Scientist: A tryptophan in a loop, right beside a tyrosine, stands out at this site on the zinc finger CGNR domain-containing protein from Alphaproteobacteria.

The target is: MIRADLCLEFANTRYWRGQPTPTETLNGPEDLAAWSSANGGPKAAKPLASPEFDRAIELRELIHRLFDTHAQGKAPPVRDIEALNQALAMAPARTTLHRERTGYSWDVDFKSGTALALLAPVLWSAGDLLAGPRLDRVRRCANPECGWVFLDDSRAGKRRWCSMQSCGNRAKAKRHYHKSREG

The starting minibinder is: MSLEEVLENLVKMFAEDFDEDRKKYLLRVLKAMVKADPEFAKFLEKNADKFKDKEAFKKNFKKLDHDEKDFLKFFFYHHHLEMPKVDDDDQ

Modelled complex:
């Protein structure tokens, strides 16, 4: 089963987007393959070629813009929605179920070795979230330097941070961290 | 102990409930972070023996000064890691 927020987890592979120099964790096709494996992605024989890796990074930034813009109370640009539509149209669709021990899972045809095939579950997650009833639960982390987007699945719907224990405390610790580095 | 060994130990100690694919990805993330933050890399190298295993961490966490503890907490929270519980004084 594809997590509702898989696309947001992909968007969040770039850390500290609000800082002058964000920290990139996907520095090459091997990093992306490791991320995909860690998140139940398609079983691929090898990492993407460099042009396809570049396309995967472009898709990540598209997804982040869409949800970040929405989380700020703004309509995403029509051009970005059309880019997502084109990606969905070109990616493998959810057409083939595979039986598992308990239930079924979607198969992804990854023979083409393309970014769209590798990230098909991510694209499905983005489409489902944008078209679904939980879109109004997508939030931008209250830490202005974080830049992450997350799905607020809390009961009260009042979550302000990408994690209860993490980014609120990160904001406090970051002030101390900068002080220590200047010190 | 090498910086890579320290990062491997951090994954073992703080992500023990992750499956192997998630552990491998987290290790790659930690490598990216220390490359982006040389001061954090120096902190880890200076304190490598404190991150050898959970027992070493528990014994030595209380000996860290306030700034070192906050730096470590910043790192763990930034990387979505939970610190191991220490004795009752730090819970």
């Amino acid at each position: 089963m594809i997590r509702a927020d898989l696309c947001l987890e992909f968007a969040n592979t770039r850390y500290w987007r609000g800082q002058p120099t964000p920290t990139e964790t996907l520095n090459g096709p091997e990093d992306l393959a490791a991320w995909s494996s860690a998140n139940g992605g398609p079983k691929a024989a090898k990492p993407l070629a460099s042009p396809e890796f570049d396309r995967a990074i472009e898709l990540r930034e598209l997804i982040h813009r869409l949800f970040d813009t929405h989380a700020q109370g703004k309509a995403p640009p029509v051009r970005d929605i059309e880019a997502l539509n084109q990606a969905l149209a070109m990616a493998p669709a959810r057409t083939t179920l595979h039986r598992e021990r308990t239930g079924y899972s979607w198969d992804v045809d990854f023979k083409s070795g393309t970014a769209l095939a590798l990230l098909a579950p991510v694209l499905w997650s983005a489409g489902d979230l944008l078209a679904g009833p939980r879109l109004d639960r997508v939030r931008r982390c209250a830490n202005p330097e974080c830049g992450w987007v997350f799905l607020d699945d809390s009961r009260a719907g009042k979550r302000r941070w990408c994690s209860m224990q993490s980014c609120g405390n990160r904001a406090k610790a970051k002030r101390h961290y900068h002080k220590s580095r200047e010190g | 102990m090498s910086l890579e060994e320290v990062l491997e130990n951090l994954v073992k100690m703080f992500a023990e409930d992750f499956d192997e694919d998630r552990k491998k990805y987290l290790l790659r993330v930690l490598k990216a972070m220390v490359k982006a933050d040389p001061e954090f890399a120096k902190f880890l190298e200076k304190n490598a023996d404190k991150f050898k295993d959970k027992e070493a961490f528990k014994k030595n966490f209380k000996k860290l000064d306030h700034d070192e503890k906050d730096f470590l907490k910043f790192f763990f929270y930034h990387h979505h890691l939970e610190m191991p519980k220490v004795d009752d004084d730090d819970q």

How do they meet?

Colleague: Binder helix 2 lies along the target's Thr25, Asp31 and Trp35, while helix 5 reaches that tryptophan, Trp16, and Arg170. All structures and binding effects here are computed estimates, untested by experiment.

Scientist: Taking that design as the template, what does Tyr25Val+Arg28His do?

Colleague: Predicted binding is much weaker, with no reliable pose. In helix 2, Tyr25 hydrogen-bonds to the target's Thr25 and rests against Ala34, Trp35 and Ala38, while Arg28 forms a salt bridge with Asp31. The shorter replacements probably cannot supply these contacts, though either could be responsible.

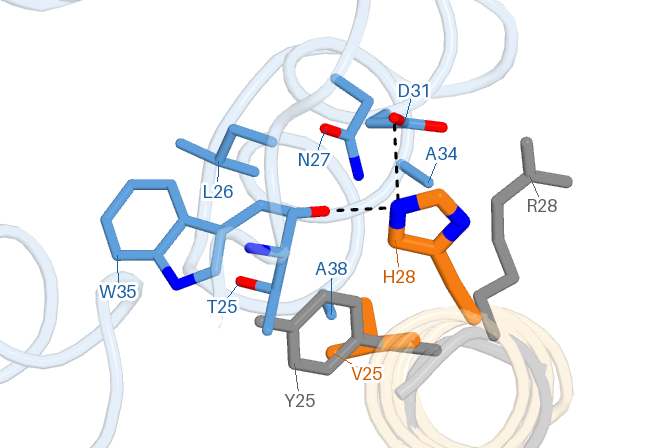
Tyr25Val+Arg28His near target Thr25, Asp31 and Trp35, with old side chains gray, new ones orange and target residues blue. Here and below, any dashes link polar atoms that lie close in one sampled model; the discussion ignores those that don't recur across predictions.

Scientist: And Glu39Pro+His80Tyr?

Colleague: This mutant is far less likely to bind, by the model, and its placement is uncertain. Glu39 has no stable target contact, but proline could disturb helix 3. The loop residue His80 leans on the target's Trp148, where tyrosine might fit poorly. The two effects cannot be separated.

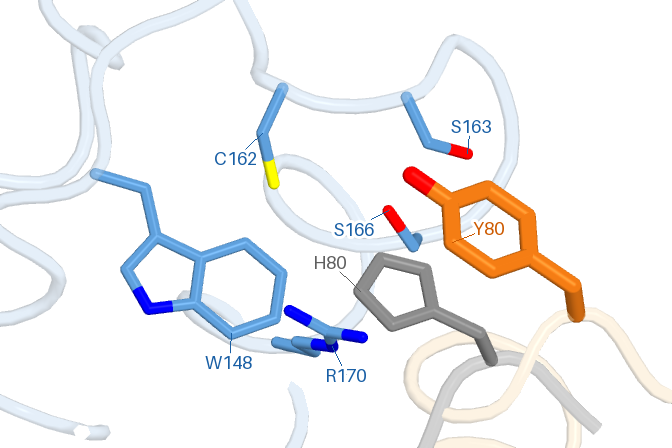
His80Tyr overlaid on the earlier pose, near target Trp148 and Cys162.

Scientist: What about Glu39Lys+Phe71Asp?

Colleague: The pair is predicted to boost binding, and becomes the template. Position 39 still makes no lasting contact, and in helix 5, Asp71 only grazes the target's Tyr177, which Phe71 sat against. These contacts do not explain the gain, and neither substitution can be credited alone.

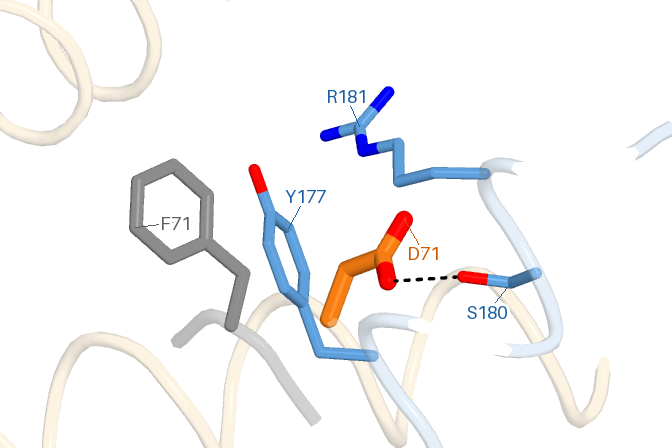
Phe71Asp beside target Tyr177, Ser180 and Arg181.

Scientist: How does Lys73Tyr fare?

Colleague: It is expected to enhance affinity, so the template now carries it too. Lys73, in helix 5, has no persistent contact, and tyrosine just brushes the target's Gln165 and Ser166. However, the pose shifts and the binder's Phe74 gains contact with Trp148. The benefit may come from that aromatic packing.

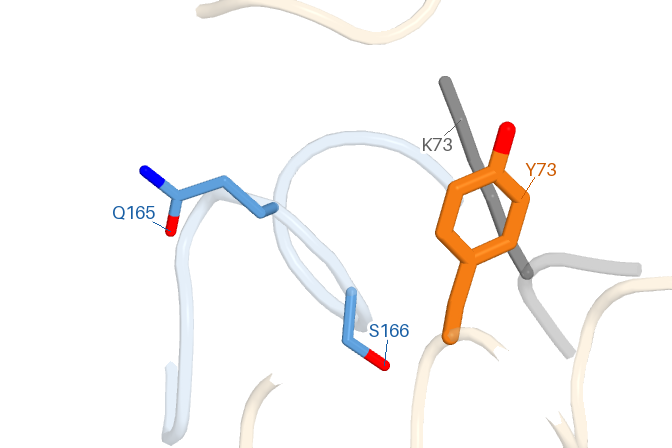
Lys73Tyr near target Gln165 and Ser166, with the old binder overlaid on the new pose.

Scientist: What happens with Arg22Lys+Tyr77Glu?

Colleague: Predicted binding is essentially unchanged, and the template stays. In helix 2, Arg22 skims the target's Ala38 and Asn39, while lysine keeps the charge and settles against Ala38. In helix 5, position 77 trades contact with Gln165 for Ser163, polar surroundings that plausibly accommodate glutamate.

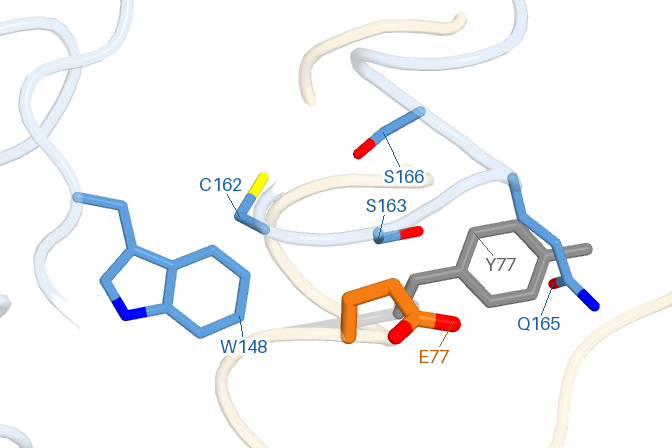
Tyr77Glu near target Ser163, Gln165 and Ser166.

Scientist: And Asp70Asn?

Colleague: It is computed to be about neutral and is not adopted. Asp70, in helix 5, forms a salt bridge with the target's Arg170. Asparagine loses the charge but still lies against the arginine, suggesting that this bridge contributes little.

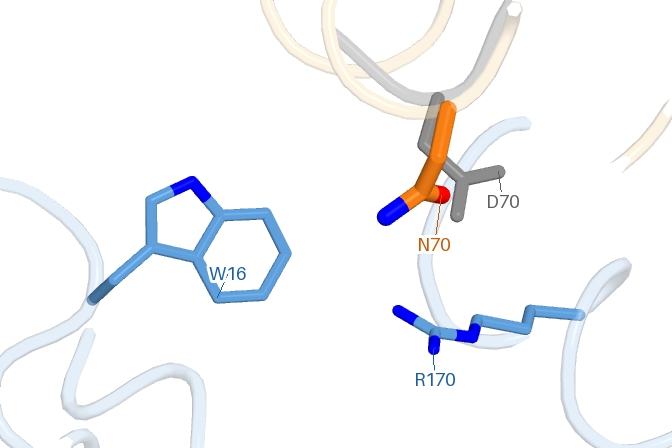
Asp70Asn with target Trp16 and Arg170.

Scientist: What does Ala36Thr+His78Phe do?

Colleague: It is predicted to diminish binding sharply. In helix 2, Ala36 touches the target's Thr23; threonine hydrogen-bonds to it and reaches Thr21. In helix 5, His78 lies against Trp148 and Cys162, whereas phenylalanine keeps Trp148 but turns toward Asn12, Thr13 and Tyr15.

Meanwhile, the salt bridge from binder Asp21 to target Lys43 disappears, as does packing of binder Tyr25 on Ala38 and binder Ala32 on Thr25. Either larger side chain may be unseating helix 2, despite the new contacts.

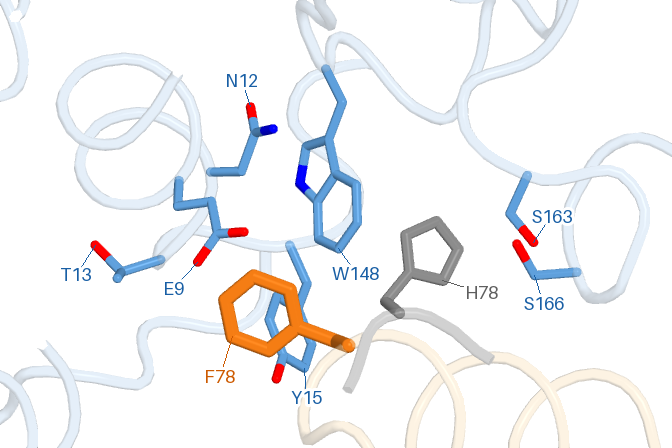
His78Phe among target Asn12, Thr13, Tyr15 and Trp148.

Scientist: How about Asp21Ala+Ala36Ser?

Colleague: Predicted binding is far weaker. Alanine at 21, in helix 2, still touches the target's Ser37 but cannot pair with Lys43. Ser36 keeps its contact with Thr23 and adds a hydrogen bond. The lost charge pair is a plausible cause, though this mutant alone cannot establish that.

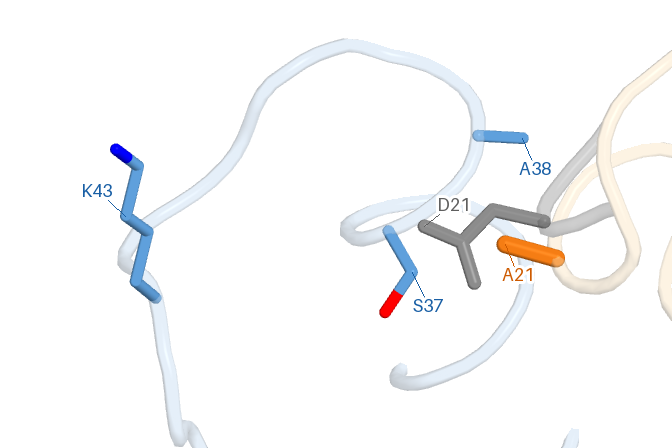
Asp21Ala near target Ser37, Ala38 and Lys43.

Scientist: What is the effect of His66Glu?

Colleague: It is computed to be unfavorable. His66, in helix 5, only grazes the target's Ala173, and glutamate makes no stable contact. Elsewhere, binder Asp70 loses its bridge to Arg170, and binder Phe74 leaves Trp148. Since Asp70Asn is tolerated, disturbed packing along helix 5 seems the likelier explanation.

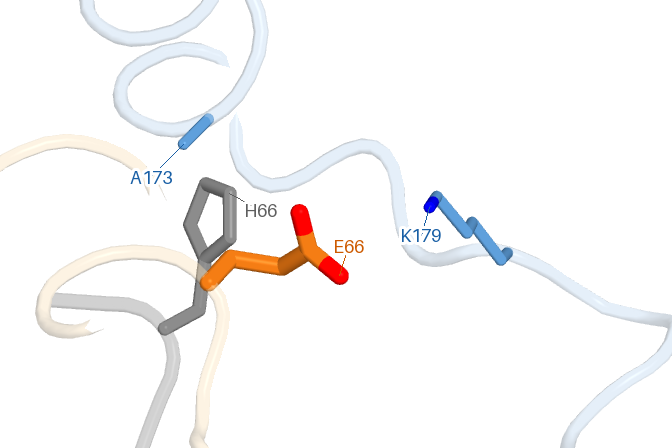
His66Glu near target Ala173 and Lys179, with the old binder overlaid on the new pose.

Scientist: And Asp70Asn+Tyr77Glu together?

Colleague: The model finds this mutant about as likely to bind as the template, which stays. Asn70 leaves the target's Arg170 and merely brushes Gln165, Ser166 and Asn169, while Glu77 hydrogen-bonds to Ser163. The binder's Asp71 now pairs with Arg170, and its Arg28 with Glu30, which may compensate.

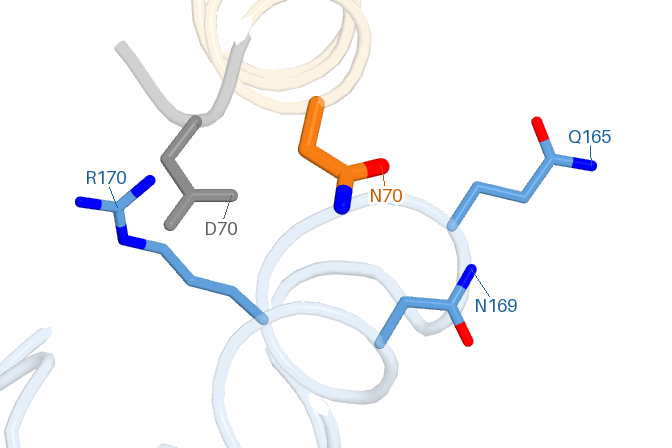
Asp70Asn with target Gln165, Asn169 and Arg170.

Scientist: What about Asp21Ala alone?

Colleague: It is expected to reduce affinity greatly. Contact with the target's Ser37 and the bridge to Lys43 both go, leaving only a glancing touch on Ala34. This substitution is enough to produce a large loss without Ala36Ser, suggesting that the carboxylate anchors this end of helix 2.

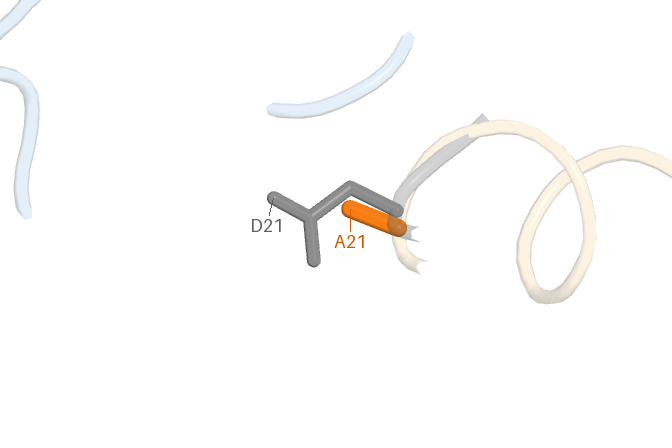
Asp21Ala, with the old binder overlaid on the new pose and no target residue close enough to draw.

Scientist: How does His66Glu+Asp70Asn compare?

Colleague: Predicted binding is weaker than the template's. Neither new side chain holds a target contact, the pose shifts, and binder His78 comes off Cys162. Given the single mutants, His66Glu is the probable cause, and removing the nearby negative charge at 70 does not rescue it.

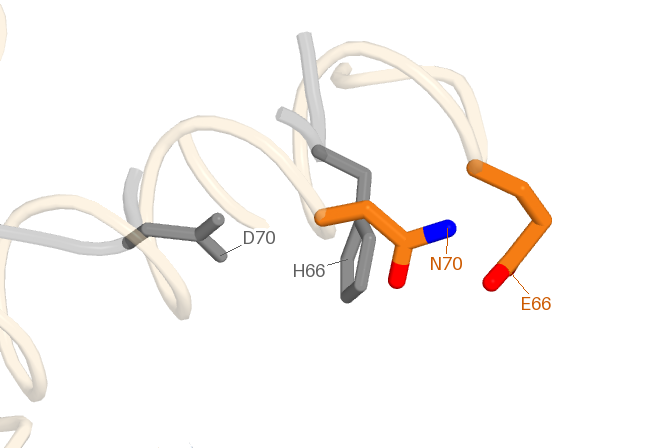
His66Glu+Asp70Asn, with the old binder overlaid on the new pose and no target residue close enough to draw.

Scientist: And Glu82Pro?

Colleague: That is predicted to diminish binding. Neither side chain at this position, in the loop after helix 5, engages the target consistently, so the contacts leave the result unexplained. Proline might restrict the loop's shape.

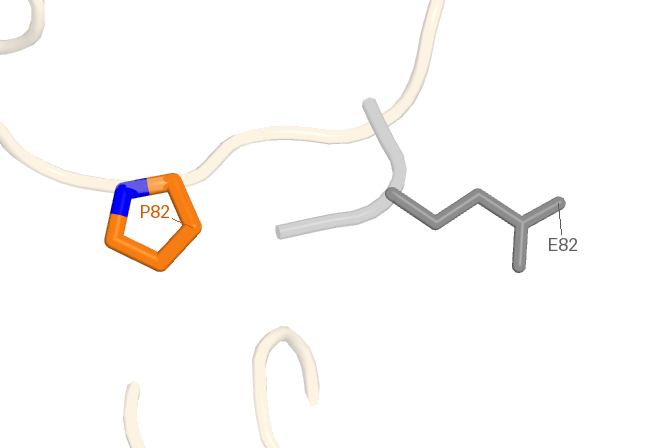
Glu82Pro, with the old binder overlaid on the new pose and no target residue close enough to draw.

Scientist: What does Arg28Asn+His80Phe do?

Colleague: It is computed to be strongly unfavorable. Arg28 lies against the target's Glu30 and bridges to Asp31, whereas asparagine offers only a hydrogen bond to Asp31. Position 80 has no stable contact in either this template or the mutant. A long cation probably suits that acidic patch, but both mutants that replace Arg28 carry another substitution, so its role remains an inference.

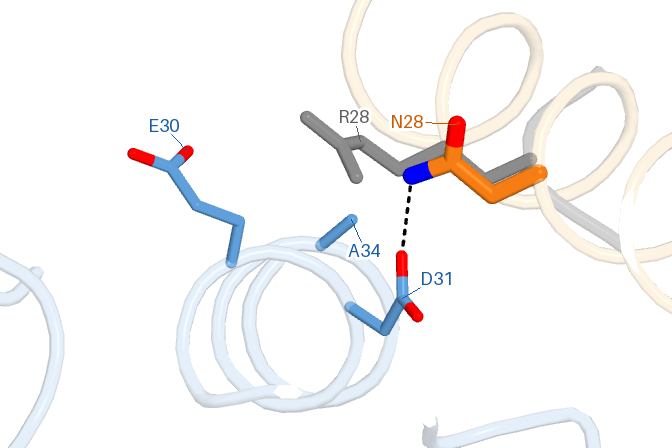
Arg28Asn beside target Glu30, Asp31 and Ala34.

Scientist: How about Tyr77Trp+Asp89Glu?

Colleague: This mutant is less likely to bind, by the model. Trp77 keeps contact with the target's Gln165 and adds Ser163, while in the binder's tail, Glu89 loses the contact Asp89 makes with Asn169. Either the bulkier ring or the detached tail could account for it.

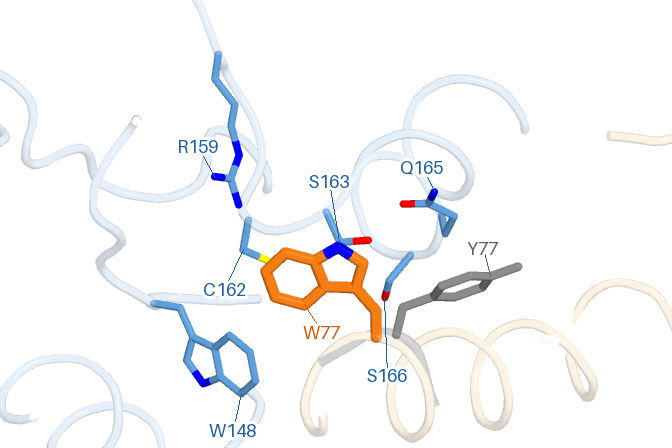
Tyr77Trp near target Cys162, Ser163 and Gln165.

Scientist: And Ala32Pro?

Colleague: It is expected to reduce affinity severely, and no dependable pose emerges. Ala32 sits within helix 2 against the target's Thr25. Proline cannot donate a backbone hydrogen bond, so it likely distorts the helix that also presents Tyr25 and Arg28.

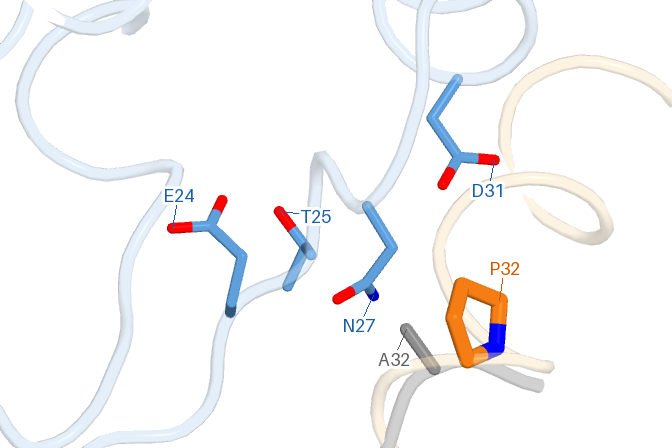
Ala32Pro overlaid on the earlier pose, near target Glu24, Thr25 and Asn27.

Scientist: Which design comes out best overall?

Colleague: The one carrying Glu39Lys+Phe71Asp+Lys73Tyr. Its predicted binding is much stronger than the starting design's, and its interface is modeled with confidence.

Its sequence is: MSLEEVLENLVKMFAEDFDEDRKKYLLRVLKAMVKADPKFAKFLEKNADKFKDKEAFKKNFKKLDHDEKDDLYFFFYHHHLEMPKVDDDDQ

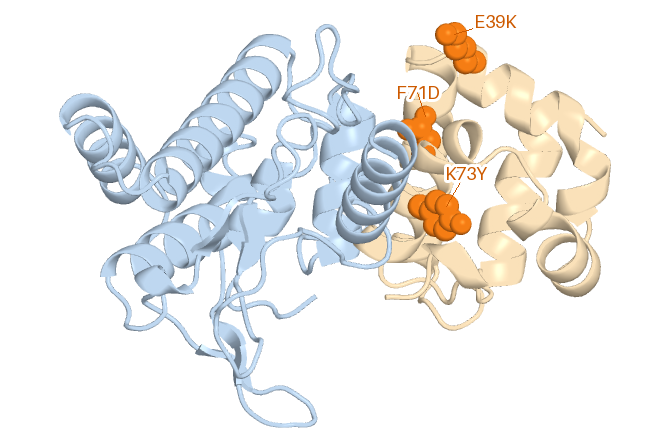
The final complex, with the target pale blue, the binder pale orange and side chains that differ from the start as orange spheres.

Scientist: So what does this target want from a binder?

Colleague: The predictions favor two helices with different jobs. On helix 2, the clearest preference is aspartate at 21, facing the target's Lys43. Less certainly, they favor arginine at 28 for Glu30 and Asp31, and an aromatic at 25 over Ala34, Trp35 and Ala38. Binder Val29 and Met33 cover the target's Tyr15, while small alanines at 32 and 36 fit against Thr25 and Thr23.

On helix 5, the favored design has Phe74 against the target's Tyr15, Trp16 and Trp148, His78 against Trp148 and Cys162, and His79 hydrogen-bonded to Tyr15. Tyrosine at 73 seems to help indirectly. There is latitude at 70 for asparagine and at 77 for glutamate.

The predictions argue against alanine at 21, glutamate at 66 and proline at 32 or 82. They also caution against judging a substitution by its new contacts alone: both mutants that add a hydrogen bond at 36 lose the bridge to Lys43, and both have much weaker predicted binding.